Target, the co-chaperone DjlA N-terminal domain-containing protein from Flavobacteriia (possibly one domain of it): MKNNDWTREEFLAYVLLYAAHCDYFEDSAELNFILSKVDDKTFHRIHTEVVVDAEDQKLDKIQQYVSENNLSQSEKEAIIRDIKNVFFADGTVDIFEKNLFAVLKKIIG

Starting design, a minibinder of 92 residues: SEEERRRRRVERVLRLGKKLLAMIAYLIRKEAEKSGITVTIKIRGKEDGGKKYFDYTMTISNPDKASSSLSDLLVLFEESFDMIQRELRRLQ

The site is mostly helical. Target residues F96, L100, V103, I107 and L59 form a hydrophobic strip, with acidic D23, D94 and E97 at one end and D56 and D60 at the other. The binder lays its first helix along this strip, while its second helix meets target I95 and F96. The structures and binding effects here all come from prediction, so they are plausible estimates rather than measurements.

The first step swaps R to H at binder position 15 and I to T at position 84, and predicted affinity increases. In the first helix, H15 keeps arginine's contact with target Y24 and adds a hydrogen bond to the backbone of target H21. In the second, T84 rests on target F96 as isoleucine does. The new bond may explain the gain, but the swaps are tested together. Both carry forward.

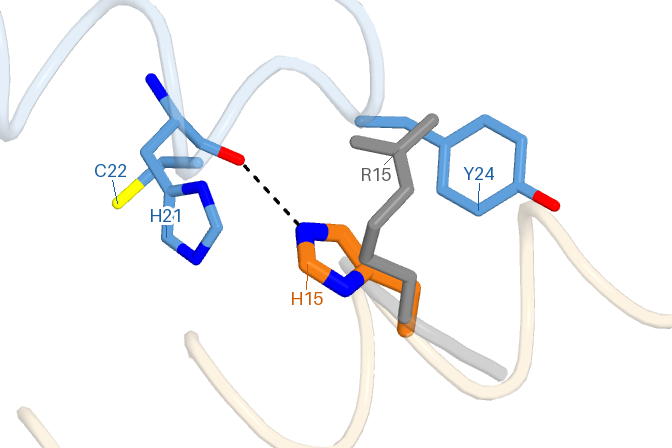
R to H at position 15 near target H21, C22 and Y24, with the old side chain gray, the new one orange and target residues blue. Each close-up shows one of several predicted models, with close polar atoms joined by dashes; the text goes by what most predictions agree on, which may be fewer bonds.

Swapping E to V at position 11, A to G at 22 and L to M at 76 leaves predicted binding about the same. V11 settles against target Y24 and M76 reaches target K106, while position 22 has no lasting contact either way. The added contacts seem to offer little, and the swaps are dropped.

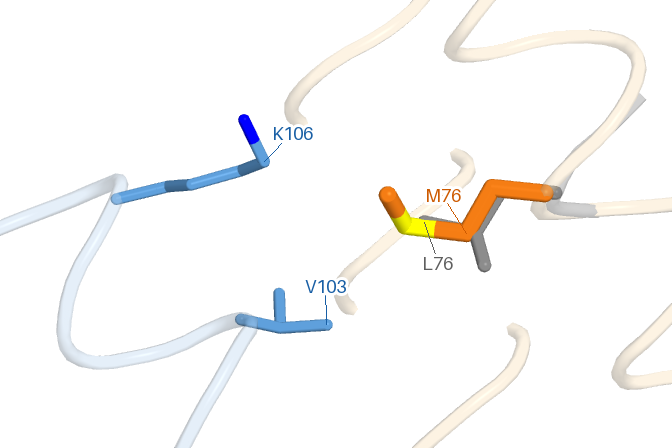
L to M at position 76, with target V103 and K106.

L to Q at position 16 is predicted to strengthen binding. This first-helix leucine lies against target F96 and L100, but also against charged D23. Glutamine keeps both hydrophobic contacts and hydrogen bonds to D23, which probably suits this border between nonpolar and acidic surface. Q16 joins the best design so far.

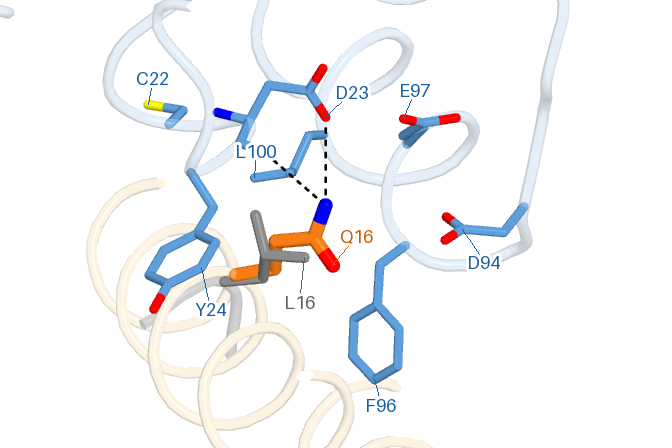
L to Q at position 16, with target D23, F96 and L100.

Y to N at position 26, together with K to L at 30, brings a large predicted loss. Tyrosine covers target L59 and hydrogen bonds to D60 and Q63; the smaller asparagine keeps L59 and Q63 but loses D60. L30 touches target Q63 in place of lysine's salt bridge to D60. Giving up both links to that aspartate is a likely cause, even though binder R29 shifts to it from target D56.

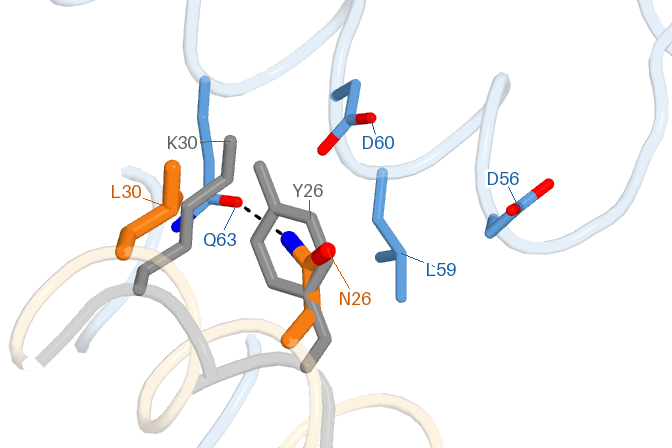
Y to N at position 26 and K to L at 30, with target D56, L59, D60 and Q63.

With D to E at position 72, predicted affinity hardly moves. Neither acid at this second-helix position holds a contact with the target, and D72 stays.

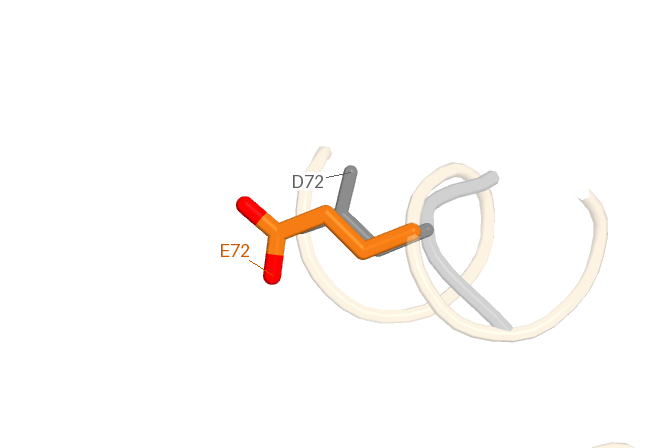
D to E at position 72, with no target residue close enough to show.

E to D at position 87 is expected to hurt badly. Glutamate reaches from the second helix to lie against target F96, whereas aspartate, one methylene shorter, only grazes the ring. The charge is unchanged, so lost reach is a reasonable explanation.

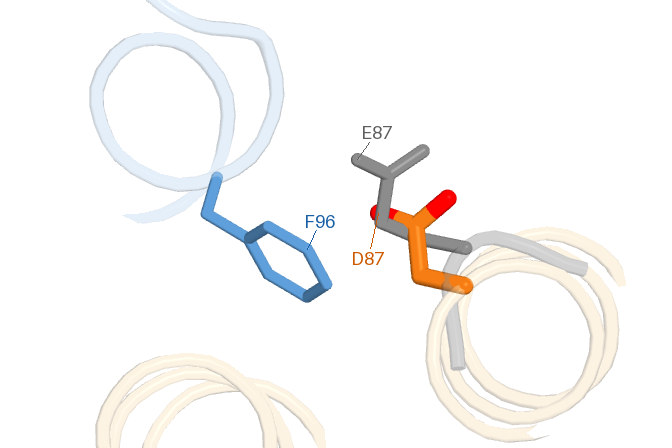
E to D at position 87, with target F96.

The next step, R to I at position 12, makes no clear difference to predicted binding. Isoleucine retains arginine's contacts with target Y24 and F25 but cannot form its salt bridge to D94. That bridge appears dispensable here, though the best design so far keeps R12.

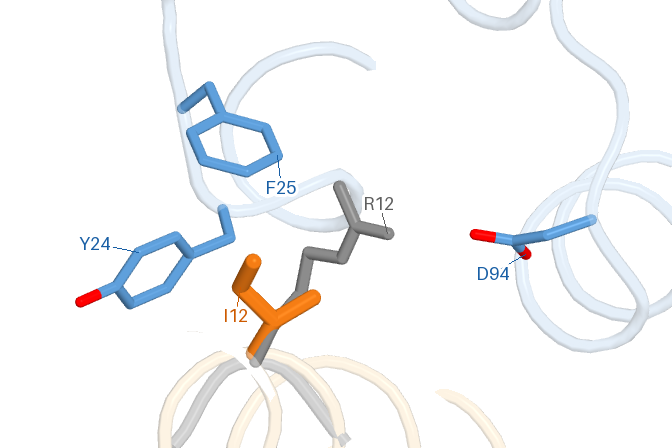
R to I at position 12, with target Y24, F25 and D94.

Pairing Q to K at position 16 with I to R at 24 leaves predicted affinity level. K16 forms salt bridges to target D23, D94 and E97 but loses glutamine's contact with L100. Position 24 trades packing against target V103 for a hydrogen bond to N99, and binder L20 and M23 shed some hydrophobic contacts. Polar gains may offset packing losses, and neither swap is kept.

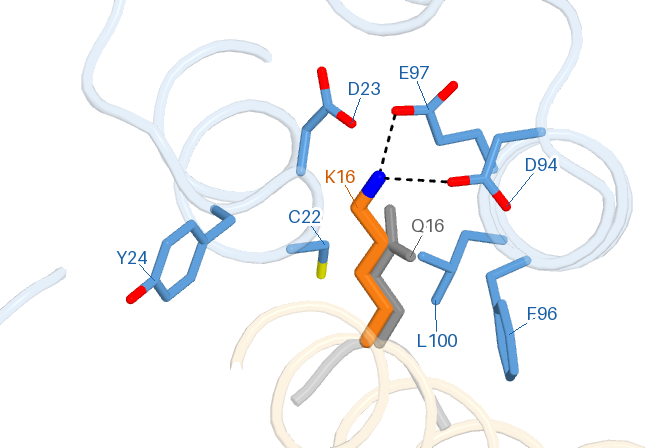
Q to K at position 16, with target D23, D94, F96, E97 and L100.

R to K at position 29 with K to F at 30 is predicted to weaken binding. K29 keeps the positive charge but misses arginine's salt bridge to target D56. F30 leans on target Q63 instead of pairing with D60, and binder Y26 loses its hydrogen bond to that glutamine. This acidic end seems to favor basic side chains that can reach it.

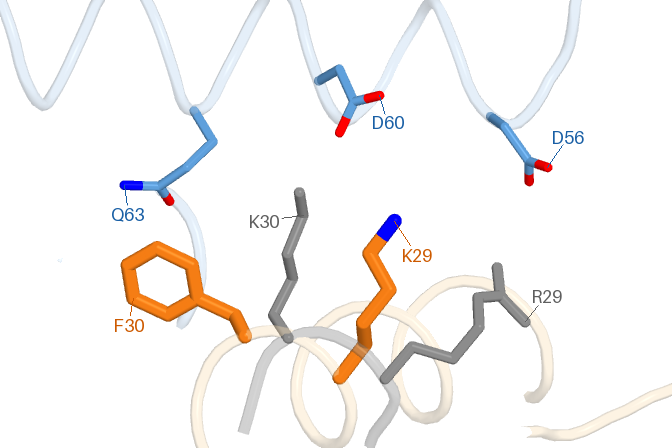
K to F at position 30 and R to K at 29, with target D56, D60 and Q63.

After L to F at position 20 and L to E at 27, predicted affinity decreases sharply. L20 fits against target N99, L100 and V103, while the bulkier phenylalanine meets F96 and N99. E27 gains a salt bridge to target K106 but gives up leucine's packing with K106 and I107. Binder Q16 also loses its bond to target D23. Either swap could be disturbing the fit along the strip.

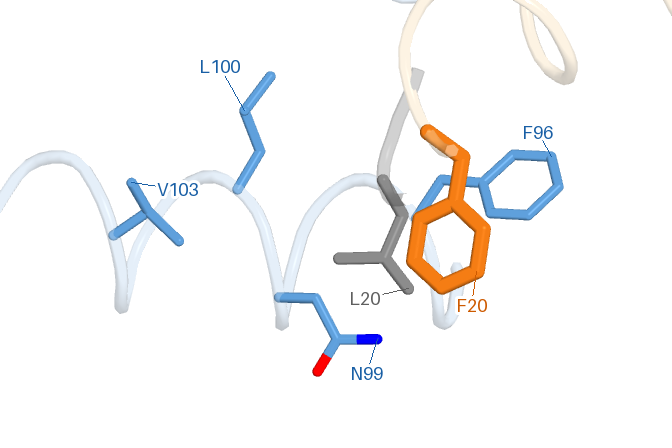
L to F at position 20, with target F96, N99, L100 and V103.

Combining R to Q at position 9, K to Q at 19 and L to V at 20 gives a large predicted loss. The neutral glutamines remove salt bridges to target D94 and E55, respectively, and the shorter valine no longer reaches target V103. Charge pairing and packing both suffer, and their shares cannot be separated.

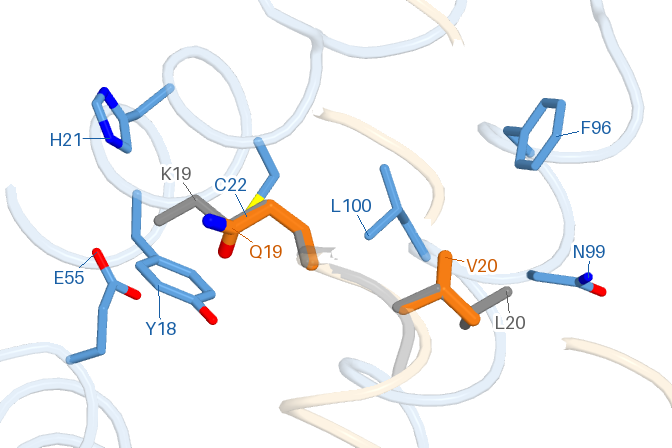
K to Q at position 19 and L to V at 20, with target C22, E55, N99 and L100.

With E to R at position 87, predicted affinity decreases. Arginine lies against target F96 just as glutamate does, so the contacts do not explain the loss. Length alone is apparently not enough at this position.

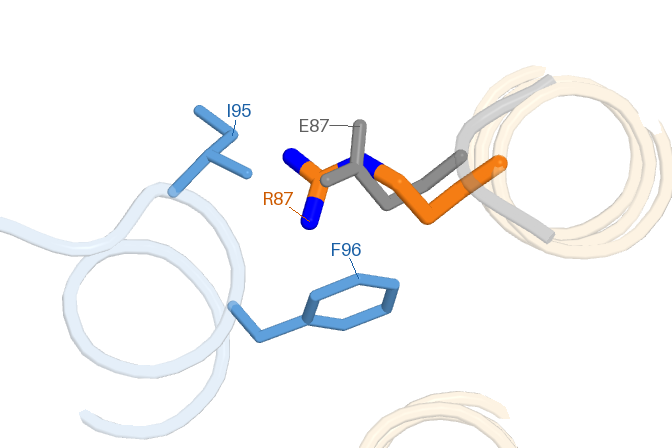
E to R at position 87, with target I95 and F96.

H to A at position 15 is expected to hurt. Alanine still touches target Y24, but its methyl group cannot hydrogen bond to the backbone of H21, and binder L20 slips off target V103. This single swap supports the idea that histidine's bond contributes.

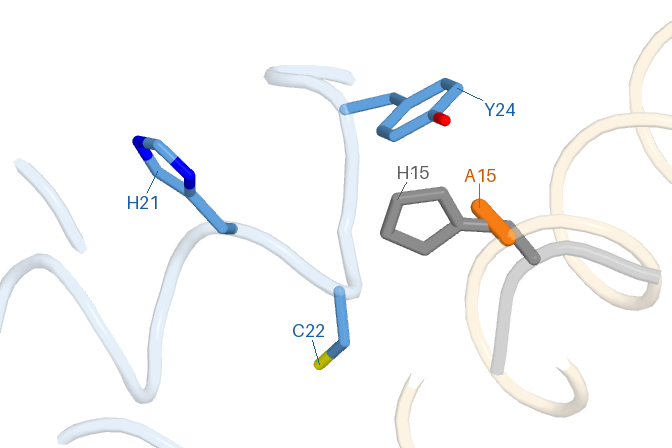
H to A at position 15, with target H21, C22 and Y24.

G to D at position 17 plus I to E at 24 is predicted to weaken binding greatly. Beforehand, G17 only brushes target F96 and I24 rests on target V103. Afterward the binder cannot be placed reliably, so the new contacts are unknown. Putting acids beside hydrophobic surface is a plausible cause.

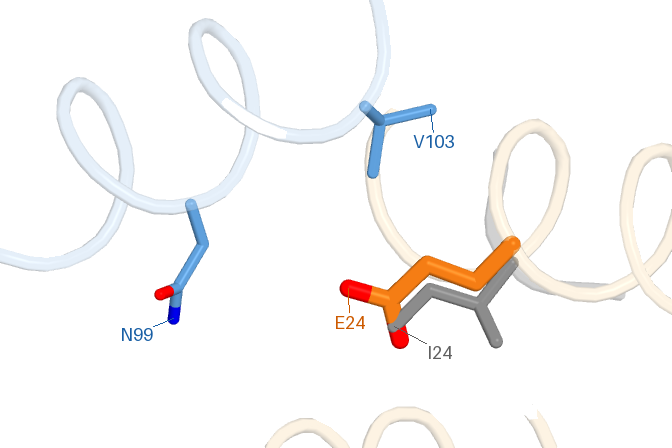
I to E at position 24, with target N99 and V103.

Swapping Q to P at position 16 and Y to M at 26 produces a steep predicted loss. P16 keeps target F96 but loses D23 and L100, and M26 keeps target L59 but loses D60 and Q63. Proline may also distort the first helix, which would fit nearby binder H15 losing its hydrogen bond.

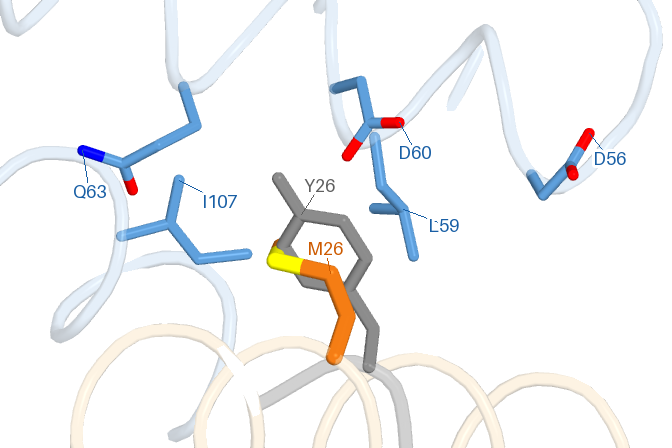
Y to M at position 26, with target L59, D60 and Q63.

E to K at position 11 has little predicted effect. Either side chain only skims target Y24, so charge seems unimportant at this edge of the interface. E11 stays.

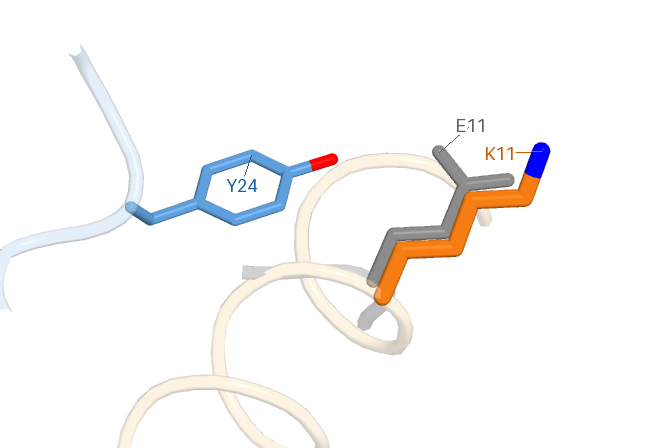
E to K at position 11, with target Y24.

V to M at position 13, K to V at 19 and Y to W at 26 together yield a predicted gain. M13 stays on target F96. V19 keeps target C22 and adds L100, giving up a salt bridge to E55 but also removing a positive charge near target K58. W26 keeps target L59, Q63 and the hydrogen bond to D60, and its larger ring reaches I107, though the bond to Q63 goes. Better hydrophobic coverage may be responsible, but no swap can be singled out. All three carry forward.

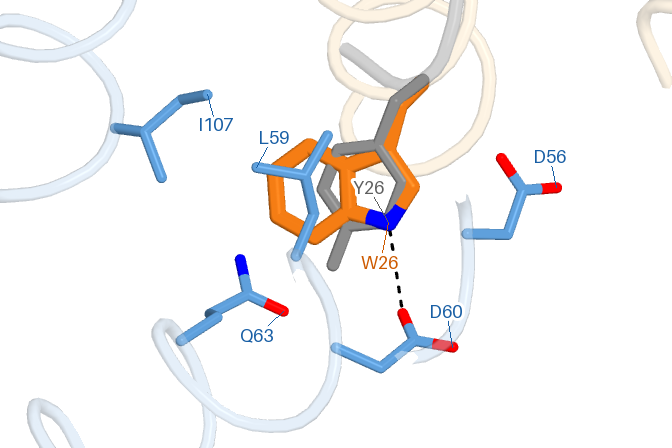
Y to W at position 26, with target L59, D60, Q63 and I107.

E to K at position 33, I to L at 37 and Q to N at 85 leave predicted affinity essentially unchanged. They sit in the first helix, a loop and the second helix, respectively, with no stable target contact before or after. None is kept.

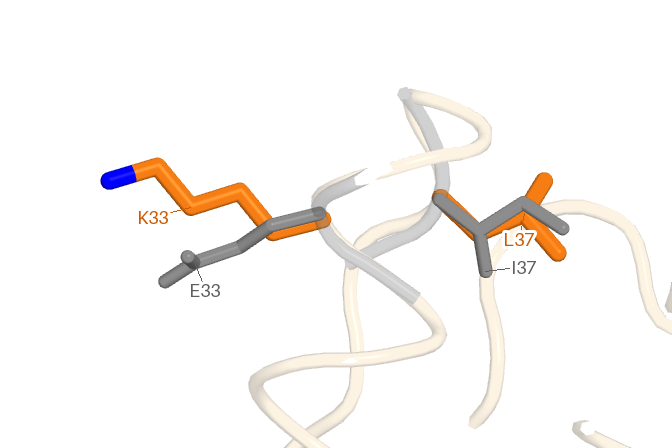
E to K at position 33 and I to L at 37, with no target residue close enough to show.

The overall best design carries M13, H15, Q16, V19, W26 and T84. Its interface is modelled with confidence, and its predicted binding is much stronger than at the start.

Final sequence: SEEERRRRRVERMLHQGKVLLAMIAWLIRKEAEKSGITVTIKIRGKEDGGKKYFDYTMTISNPDKASSSLSDLLVLFEESFDMTQRELRRLQ

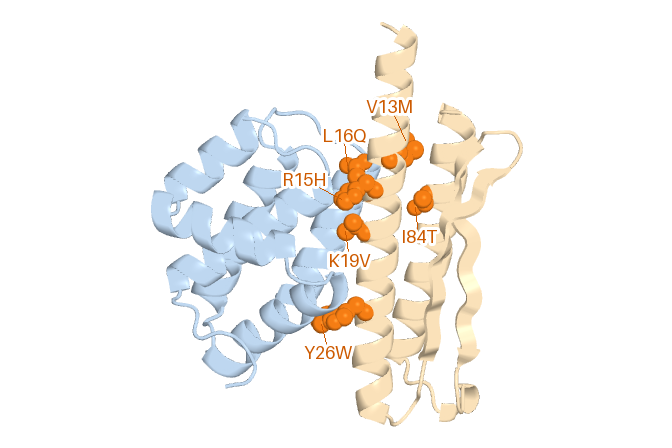
The final complex, with the target pale blue, the binder pale orange and side chains that differ from the start as orange spheres.

For this target, the predictions favor a helix with a hydrophobic middle: binder V19, L20, M23, I24 and L27 cover the strip around target L100, V103 and I107. Binder M13, M83, T84 and E87 gather around target F96, with glutamate preferred over aspartate or arginine at 87. The borders favor side chains that both pack and hydrogen bond, namely histidine at 15 for the target H21 backbone, glutamine at 16 for target D23, and tryptophan or tyrosine at 26 for target L59 and D60. Basic R29 and K30 on the binder complement target D56 and D60.

The predictions disfavor alanine at 15. On the less certain evidence of combined swaps, they also argue against resizing L20, placing acids at 17, 24 or 27, putting proline at 16, removing the ring at 26, and breaking the salt bridges from 29 and 30.